# Reading a Charged, Strand-Edged Surface: An Antibody Case Study

How does an antibody hold a surface that is greasy in one spot and charged almost everywhere else? The target here is a DUF302 domain-containing protein from Campylobacter. Its site offers a β-strand with backbone groups free to pair, a small patch around a phenylalanine, and lysines and aspartates scattered close together. A side chain that suits one neighbour may offend the next.

Nothing here was tested at the bench: structures and outcomes alike are computed, so every verdict is a prediction.

Target sequence: MFEHSKLAKEVNLEMRDTVVVAFGAPKAGTPLMQCEPSIALELPLKMVIYKDNDSKTVVAYRDIKDIAKSYGANCDEVVNKLSAAQSNFFKAITK

Starting design, heavy and light variable domains: VH: QVQLVQSGAEVKKPGASVKLSCKASGFTFTDYSISWVRQAPGQGLEWMGEINIKSGTTNYAQKFQGRVTITADTSTSTAYMELSSLRSEDTAVYYCARVYRTSPGIRYLLVDNGGDSWGQGTLVTVSS VL: DIQMTQSPSSLSASVGDKVTITCHASQGISGFLAWYQQKPGKAPKPLIYAADNLHSGVPSRFSGGGSGADYTLTISSLQPEDFATYYCQQYYNLPWTFGQGTKVEIK

Structure prediction before any mutation:
């Protein structure tokens, strides 16, 4: 978990509360890296949670399907499994 | 209080253009996109397009590509939709709606909002 | 484009009945699904976002469910004010698309 507003204060900067939550799925992440080693740059997968300018909570993330496409990673089975895991995690943190 | 107030009803001849306005208040306009949706009499909802207010990026449904232009003025917090080369089948109620903005490849969810807000609708009648 | 198909197109029910409306997407949409209620002469009213989250002020008799490509809107005990047309909408990928609507009539 990265709490960016707390890190910003360590260098005397102010910003909105912004939290990055990483989640790992070694059983899915390892086959993905075996398929395309350079995609490891995008792992662990992450979601950001922040307040917008009207104090509403926003959750955002990059879908692994889109990430894999940008890397040319042709490993649809593991990508689809990991995308489903992202969706489940996304729904869990919005509850 | 989030509000979208649309311009008044229009009557147009075939071949003309119409430009509708949607004035926003009660929220940070530049954090959102404004979407335009129409509904012909007795028909369902049809998405026309949207503008990401911050970037100015527009996305149009293919059916309207080339006839629709969506713009925004951040100084007045107002979005506009212009539809050209009007036909009788363009007779509809036109709605603007606030939606959370998008970015390519990024999924967003606005949690605990009061919901997306819709304008009251503007009837455009196209008749000869 | 992602096609959204609602079922049924219309239904009639009595006050107190449980009503279920389904929405099928032509591909998985990962829960990026909204439900709207529209009464004659009015703008659509948001009911549900992210498949199963009620918007503020929406009565608890409304609930959403489903995953992947298949979603439901349920009204647990139909009230007279619930007669309306209901629409689903996906907001997973552009262009955003709506279901064709389900008209709910109170007997």
């Amino acid at each position: 978990m990265f709490e960016h507003s707390k890190l910003a204060k360590e260098v005397n900067l102010e910003m909105r509360d912004t939290v990055v939550v990483a989640f790992g799925a070694p059983k899915a992440g390892t086959p993905l890296m075996q398929c395309e080693p350079s995609i490891a740059l995008e792992l662990p997968l992450k979601m950001v949670i922040y307040k917008d300018n009207d104090s509403k909570t926003v959750v955002a993330y990059r879908d692994i399907k889109d990430i894999a496409k940008s890397y040319g990673a042709n490993c649809d089975e593991v990508v689809n499994k990991l995308s489903a895991a992202q969706s489940n995690f996304f729904k869990a943190i919005t509850k | 209080q989030v509000q979208l107030v649309q311009s008044g009803a229009e009557v147009k001849k075939p071949g003309a253009s119409v430009k509708l306005s949607c004035k926003a208040s009660g929220f940070t306009f530049t954090d959102y996109s404004i979407s335009w949706v129409r509904q012909a009499p007795g028909q369902g909802l049809e998405w026309m397009g949207e503008i990401n207010i911050k970037s100015g990026t527009t996305n149009y449904a293919q059916k309207f590509q080339g006839r629709v232009t969506i713009t925004a003025d951040t100084s007045t917090s107002t979005a506009y939709m212009e539809l050209s080369s009007l036909r009788s089948e363009d007779t509809a109620v036109y709605y603007c709606a606030r939606v959370y903005r998008t970015s390519p490849g990024i999924r967003y969810l606005l949690v605990d909002n009061g919901g997306d807000s819709w304008g009251q609708g503007t009837l455009v009648t196209v008749s000869s | 484009d992602i096609q959204m198909t609602q079922s049924p197109s219309s239904l009639s029910a009595s006050v107190g009945d449980k009503v279920t409306i389904t929405c099928h997407a032509s591909q998985g949409i990962s829960g990026f699904l909204a439900w709207y209620q529209q009464k004659p002469g009015k703008a659509p009213k948001p009911l549900i976002y992210a498949a199963d989250n009620l918007h503020s002020g929406v009565p608890s008799r409304f609930s959403g469910g489903g995953s992947g490509a298949d979603y439901t809107l349920t009204i647990s005990s139909l009230q007279p004010e619930d007669f309306a047309t209901y629409y689903c909408q996906q907001y997973y990928n552009l262009p955003w698309t709506f279901g064709q609507g389900t008209k709910v009539e109170i007997k």

Numbering runs sequentially along each chain. In the starting model, the heavy-chain CDR-H3 loop pairs its backbone with target Thr57, Val59 and Tyr61, and the light chain sits over the helix carrying Phe90. Each edit below is made on the baseline, the best design so far.

## Trial 1: heavy-chain 107 and light-chain 92

Heavy-chain Arg107, in CDR-H3, pairs its backbone with target Tyr61, packs against that residue and forms salt bridges with Asp63 and Asp66. Light-chain Tyr92, in CDR-L3, hydrogen-bonds to Asp63. Quick check on arginine 107 to isoleucine with tyrosine 92 to lysine: gain, loss or wash?

A large predicted loss; the baseline stays. Ile107 keeps the backbone pairing and packs on Tyr61 and Asp63, while Lys92 forms its own salt bridge with Asp63. Losing the positive charge at 107 may be what hurts, but the two edits can't be separated.

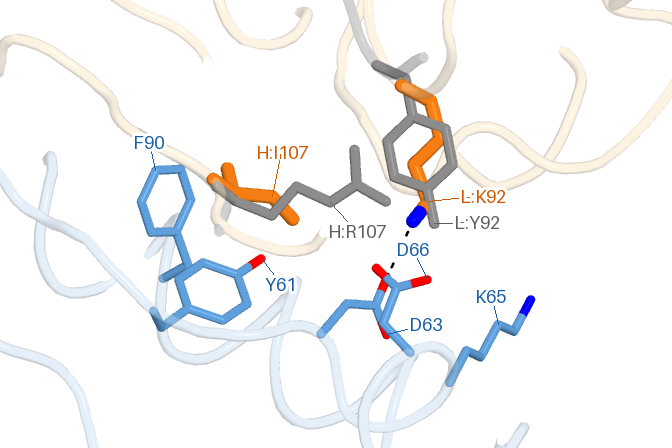
Heavy-chain arginine 107 to isoleucine and light-chain tyrosine 92 to lysine, with the old side chains in gray, the new in orange, and target Tyr61, Asp63, Lys65, Asp66 and Phe90 in blue. The close-ups each come from a single predicted structure, whose polar contacts are dashed; only those that persist from model to model count as bonds in the text.

## Trial 2: heavy-chain 101 and 110

Two CDR-H3 edits come together: arginine 101 to phenylalanine, where the arginine only grazes target Tyr50, and leucine 110 to isoleucine, where the leucine packs on Lys56. How do they alter the way the binder recognises the target?

Predicted recognition worsens, and the baseline stands. Phe101 has no steady contact, while Ile110 still packs on Lys56. These contacts are too alike to explain the drop or assign it to either edit.

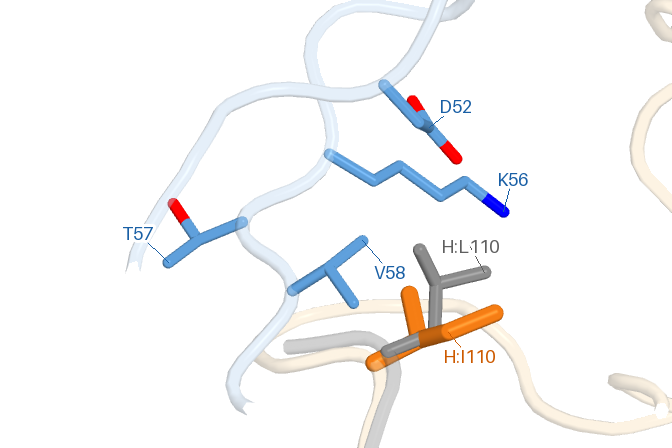
Heavy-chain leucine 110 to isoleucine, with target Asp52, Lys56, Thr57 and Val58.

## Trial 3: heavy-chain 32

Heavy-chain Tyr32, in CDR-H1, hydrogen-bonds to target Asp52. Would a variant with tyrosine 32 to arginine be preferred over the baseline?

No, the baseline is predicted to bind better. Arg32 settles on nothing, despite the acidic residues nearby. The lost hydrogen bond is a plausible reason: opposite charge alone doesn't guarantee a contact.

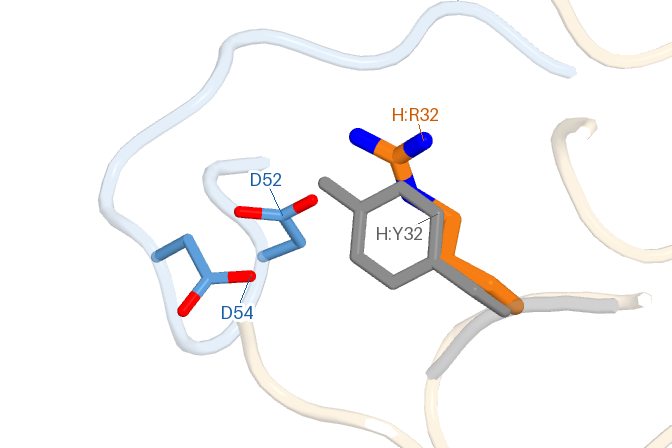
Heavy-chain tyrosine 32 to arginine, with target Asp52 and Asp54.

## Trial 4: heavy-chain 107

Heavy-chain Arg107 returns, with its backbone pairing to target Tyr61 and its salt bridges to Asp63 and Asp66. What does arginine 107 to lysine do to the interaction?

The interaction is predicted to be enhanced, so Lys107 joins the baseline. It keeps the backbone pairing and packs on Tyr61 and Asp63, though the model no longer shows a salt bridge. Nearby, the light-chain Ala50 backbone now hydrogen-bonds to Lys91, and light-chain Tyr92 packs on Asp63. Lysine keeps a positive charge near the acids, but the contacts don't show why it should beat arginine.

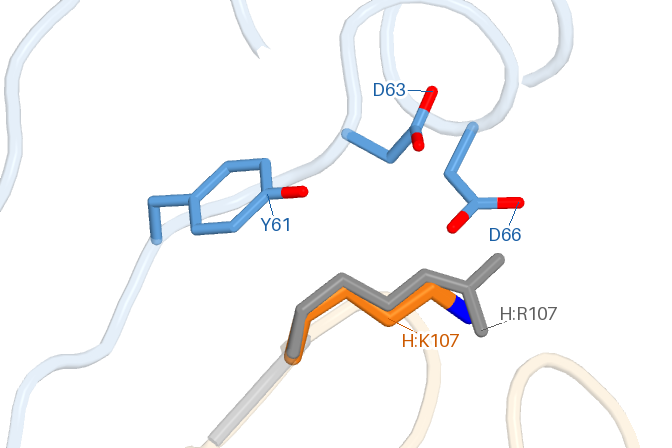
Heavy-chain arginine 107 to lysine, with target Tyr61, Asp63 and Asp66.

## Trial 5: heavy-chain 105 and 109

Heavy-chain Gly105 skims target residues Tyr61 to Asp63 and Asp66. Leu109, further along CDR-H3, pairs its backbone with Val59 and packs on Phe90 and Thr94. Would leaving out glycine 105 to serine with leucine 109 to aspartate mean missing a better predicted binder?

No, predicted binding falls sharply, and the baseline holds. Ser105 still only skims the surface. Asp109 keeps the backbone pairing and touches Phe90 but loses Thr94. A charged side chain probably sits poorly beside Phe90, though the edits were made as a pair.

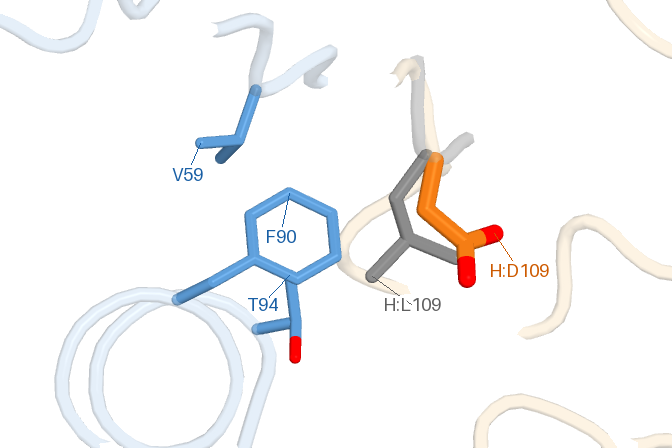
Heavy-chain leucine 109 to aspartate, with target Val59, Phe90 and Thr94.

## Trial 6: heavy-chain 100 and 109

Heavy-chain Tyr100 hydrogen-bonds to target Tyr50 and packs on Val58, while Leu109 packs on Phe90 and Thr94. If tyrosine 100 became histidine and leucine 109 became methionine, would predicted binding suffer?

Yes, by a wide margin; neither edit is kept. His100 loses both contacts, whereas Met109 keeps all of leucine's. That points towards position 100 as the weak spot, without proving it.

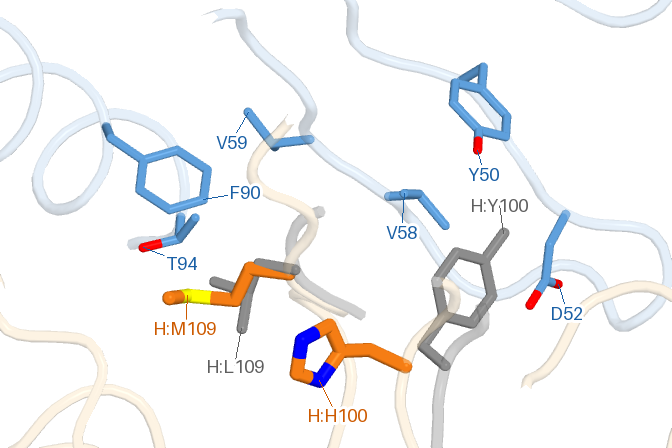
Heavy-chain tyrosine 100 to histidine and leucine 109 to methionine, with target Tyr50, Asp52, Val58, Val59, Phe90 and Thr94.

## Trial 7: heavy-chain 108 and 111

Heavy-chain Tyr108 packs on target Ala60. Val111 pairs its backbone with Thr57 and packs on Thr57 and Thr94. Tyrosine 108 to threonine plus valine 111 to glycine: gain, loss or wash?

Loss, and a large one by prediction; the baseline is unchanged. Thr108 still packs on Ala60, but Gly111 gives up the backbone pairing and nearly all its contact. Glycine has no side chain to pack, a likely contributor, though the pair hides each edit's share.

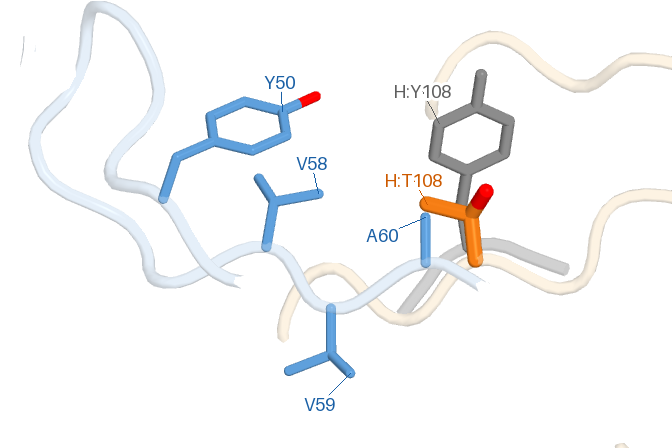
Heavy-chain tyrosine 108 to threonine, with target Tyr50, Val58, Val59 and Ala60.

## Trial 8: heavy-chain 109

Heavy-chain Leu109 now changes alone, from its place against target Phe90 and Thr94. How does leucine 109 to serine alter recognition?

Predicted recognition worsens greatly, and leucine stays. Ser109 keeps its backbone pairing with Val59 and some contact with Phe90, but loses Thr94. Elsewhere, heavy-chain Tyr100 loses its hydrogen bond to Tyr50. Serine is small and polar, so it probably covers this greasy patch poorly.

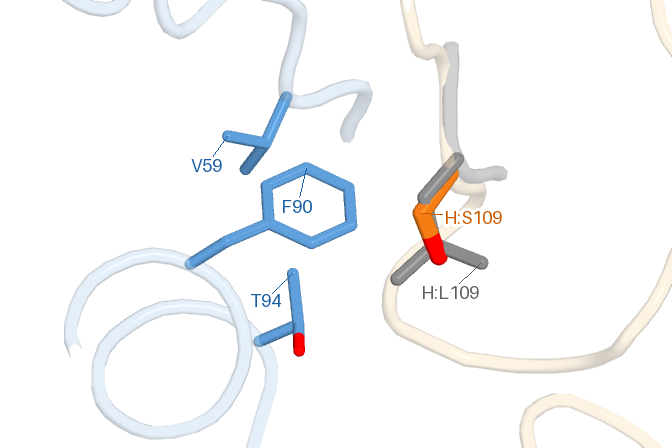
Heavy-chain leucine 109 to serine, with target Val59, Phe90 and Thr94.

## Trial 9: light-chain 32

Light-chain Phe32, in CDR-L1, packs on target Phe90. Would phenylalanine 32 to tyrosine, which adds a single hydroxyl, be preferred over the baseline?

No, the baseline is predicted to be far better. Tyr32 hydrogen-bonds to Tyr61 but no longer packs on Phe90, and light-chain Tyr92 loses its contacts with Asp63. The added polarity likely costs more than the new bond returns.

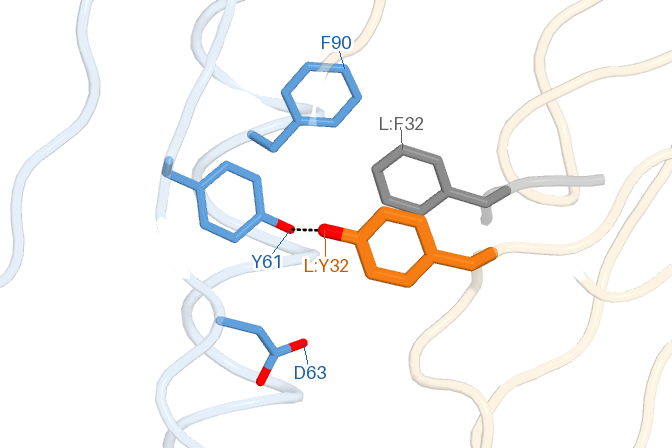
Light-chain phenylalanine 32 to tyrosine, with target Tyr61, Asp63 and Phe90.

## Trial 10: heavy-chain 106

Heavy-chain Ile106, in CDR-H3, lies lightly against target Ala60, Tyr61 and Arg62. What does isoleucine 106 to methionine do to the interaction?

It is predicted to be diminished, so isoleucine remains. Yet Met106 packs on Tyr61 and Arg62 more firmly than isoleucine did. The contacts don't explain the result; more touching isn't always better.

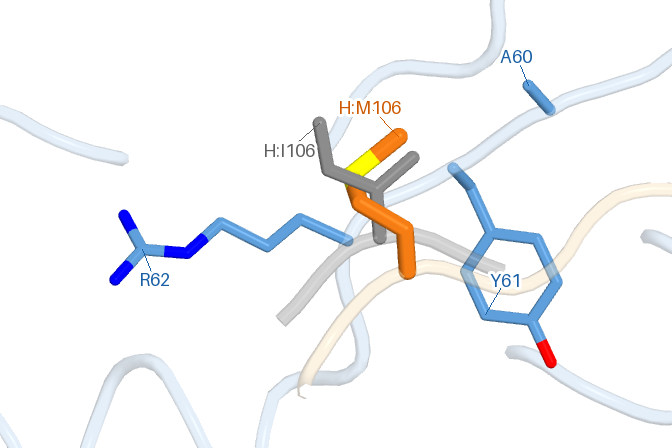
Heavy-chain isoleucine 106 to methionine, with target Ala60, Tyr61 and Arg62.

## Trial 11: heavy-chain 111

Heavy-chain Val111 pairs its backbone with target Thr57 and packs on Thr57 and Thr94. Would skipping valine 111 to leucine mean missing a better predicted binder?

No, the two are predicted to bind about equally, and valine stays in the baseline. Leu111 keeps those contacts and adds Val59. Both side chains are greasy and of similar size, which may be why the swap matters little.

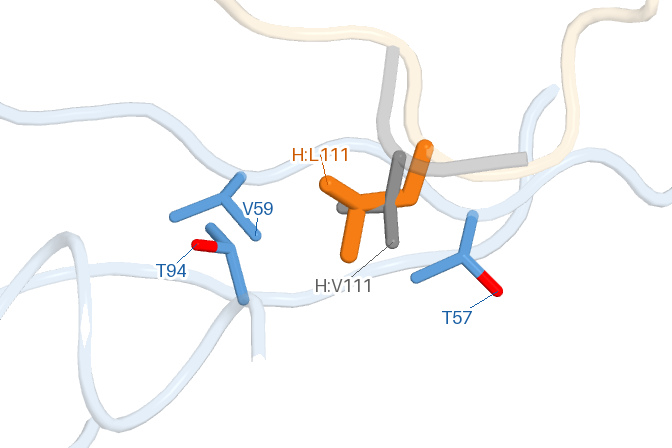
Heavy-chain valine 111 to leucine, with target Thr57, Val59 and Thr94.

## Trial 12: heavy-chain 31 and light-chain 30

Heavy-chain Asp31, in CDR-H1, hydrogen-bonds to target Asn53 but lies near the like-charged Asp52 and Asp54. Light-chain Ser30, in CDR-L1, just brushes Asp63, Ser83 and Ser87. If both became asparagine, would predicted binding suffer?

No, it improves, and both edits enter the baseline. Heavy-chain Asn31 hydrogen-bonds to Asp52; light-chain Asn30 hydrogen-bonds to Ser83 and packs on Ser87, with its backbone bonding to Ser87 too. Removing a negative charge beside two aspartates probably helps, but the light-chain edit may share the credit.

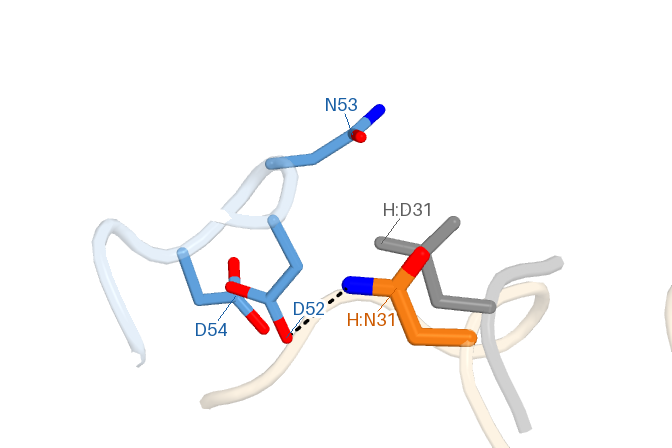
Heavy-chain aspartate 31 to asparagine, with target Asp52, Asn53 and Asp54.

## Trial 13: heavy-chain 106 and light-chain 32

Heavy-chain Ile106 rests lightly on target Ala60, Tyr61 and Arg62, and light-chain Phe32 packs on Phe90. Isoleucine 106 to tryptophan with phenylalanine 32 to methionine: gain, loss or wash?

A large predicted loss; the baseline is untouched. Trp106 packs on all three neighbours, and Met32 still reaches Phe90. Giving up the aromatic ring at light-chain 32 may matter, but the contacts don't settle which edit is to blame.

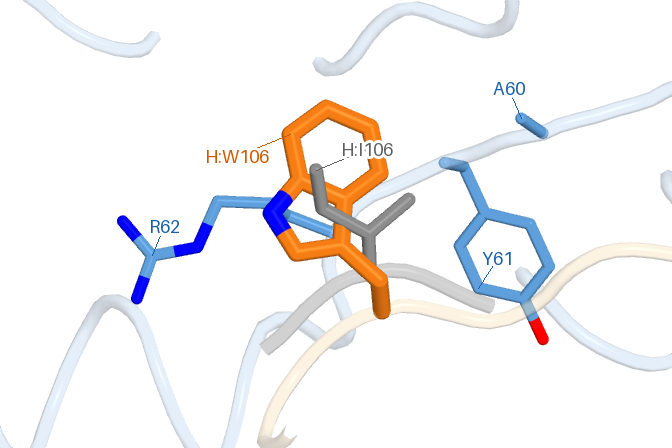
Heavy-chain isoleucine 106 to tryptophan, with target Ala60, Tyr61 and Arg62.

## Trial 14: heavy-chain 113

Heavy-chain Asn113, late in CDR-H3, comes just within reach of target Lys56. How does asparagine 113 to aspartate alter recognition?

Predicted recognition is essentially unchanged, and asparagine stays for now. Asp113 forms a salt bridge with Lys56, while heavy-chain Leu109 loses its packing on Thr94. The two changes may offset each other.

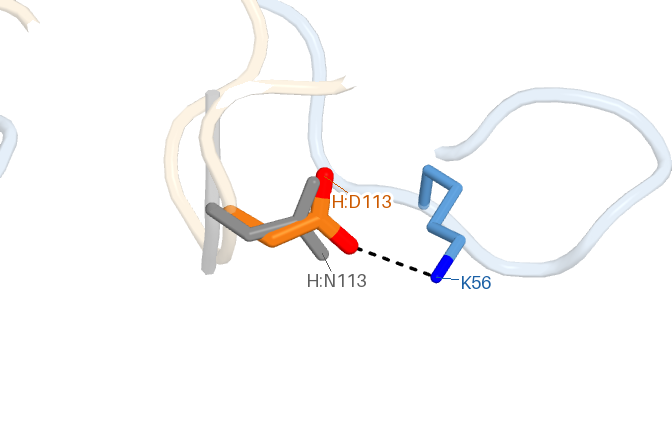
Heavy-chain asparagine 113 to aspartate, with target Lys56.

## Trial 15: heavy-chain 109 and 113

Heavy-chain Leu109 packs on target Phe90 and Thr94, and Asn113 grazes Lys56. Would leucine 109 to tyrosine with asparagine 113 to tyrosine be preferred over the baseline?

No, the baseline is predicted to be far better. Tyr109 keeps leucine's listed contacts and Tyr113 still only grazes Lys56, while heavy-chain Asn31 loses its hydrogen bond to Asp52. Tyrosine's bulk and polarity may suit position 109 badly, but the edits can't be told apart.

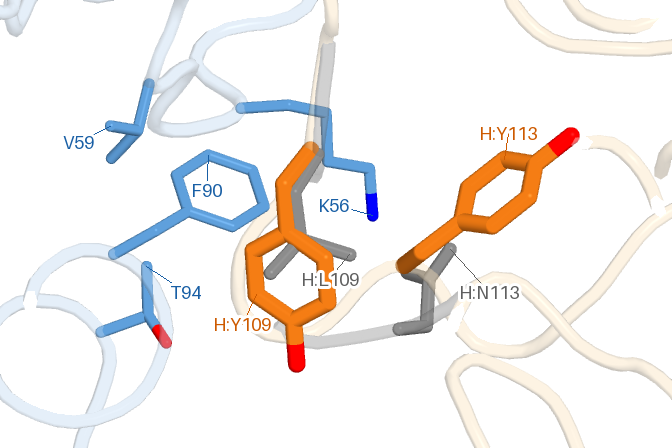
Heavy-chain leucine 109 to tyrosine and asparagine 113 to tyrosine, with target Lys56, Val59, Phe90 and Thr94.

## Trial 16: heavy-chain 113 and light-chain 53

Heavy-chain Asn113 barely meets target Lys56, and light-chain Asn53, in CDR-L2, barely meets Lys91 and Lys95. What do asparagine 113 to aspartate and asparagine 53 to tyrosine do together?

The interaction is predicted to be enhanced, and both edits join the baseline. Tyr53 packs on Lys91 and Lys95 and hydrogen-bonds to Thr94; Asp113 has no steady contact. Since aspartate 113 alone made little difference on this same baseline, the gain probably comes mostly from Tyr53, whose broad ring can cover the lysines.

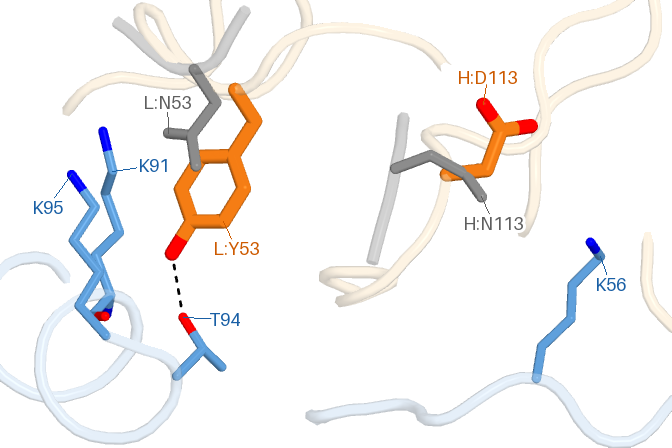
Light-chain asparagine 53 to tyrosine and heavy-chain asparagine 113 to aspartate, with target Lys56, Lys91, Thr94 and Lys95.

## Trial 17: heavy-chain 32

In the current model, heavy-chain Tyr32 has only slight contact with target Lys56. Would passing over tyrosine 32 to lysine mean missing a better predicted binder?

No, predicted binding declines, and tyrosine stays. Lys32 does form a salt bridge with Asp52, but heavy-chain Asn31 and Tyr100 lose their hydrogen bonds to that same aspartate. The new charge pair probably doesn't repay those losses.

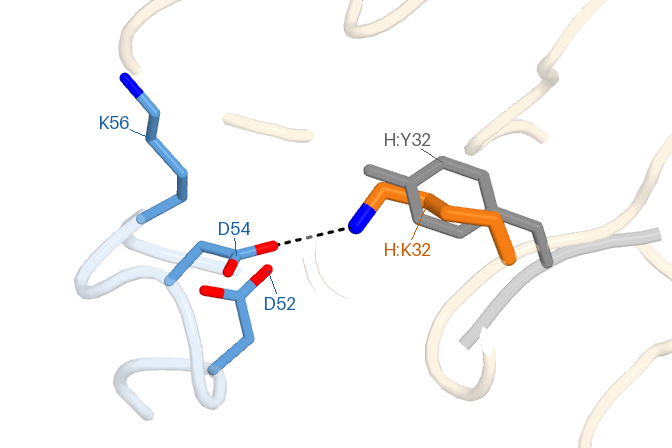
Heavy-chain tyrosine 32 to lysine, with target Asp52, Asp54 and Lys56.

## The design that emerges

The overall best is the baseline from Trial 16. It carries heavy-chain Asn31, Lys107 and Asp113 with light-chain Asn30 and Tyr53, and is predicted to be far better than the start.

Final design, heavy and light variable domains: VH: QVQLVQSGAEVKKPGASVKLSCKASGFTFTNYSISWVRQAPGQGLEWMGEINIKSGTTNYAQKFQGRVTITADTSTSTAYMELSSLRSEDTAVYYCARVYRTSPGIKYLLVDDGGDSWGQGTLVTVSS VL: DIQMTQSPSSLSASVGDKVTITCHASQGINGFLAWYQQKPGKAPKPLIYAADYLHSGVPSRFSGGGSGADYTLTISSLQPEDFATYYCQQYYNLPWTFGQGTKVEIK

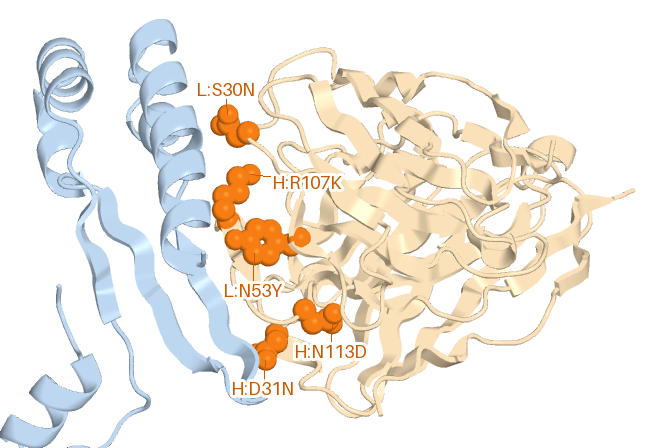
The whole final complex, with the target in pale blue, the binder in pale orange, and the side chains that differ from the start as orange spheres.

## What this target wants from a binder

The predictions favor a CDR-H3 that pairs its backbone with the target strand and places a greasy side chain at heavy-chain 109. Leucine is the best tried there: serine alone costs a great deal, and aspartate, methionine and tyrosine all appear in losing pairs. Position 111 accepts valine or leucine; glycine fell in a pair. Isoleucine is favored at 106, even over larger side chains that touch more.

Across the same patch, light-chain 32 favors phenylalanine. Tyrosine alone does badly, and methionine was in a losing pair.

Around the charges, lysine is favored at heavy-chain 107, near Asp63. Near Asp52, the predictions favor a neutral tyrosine at heavy-chain 32 over either arginine or lysine, and asparagine over aspartate at 31, though that last gain is shared with light-chain Asn30. Tyr100 is worth keeping, on the weaker evidence of one paired edit. Over Lys91 and Lys95, a tyrosine at light-chain 53 looks valuable, while heavy-chain 113 tolerates asparagine or aspartate.

What to avoid, then, is polarity or charge against Phe90, and the assumption that a new salt bridge or a larger contact must be an improvement.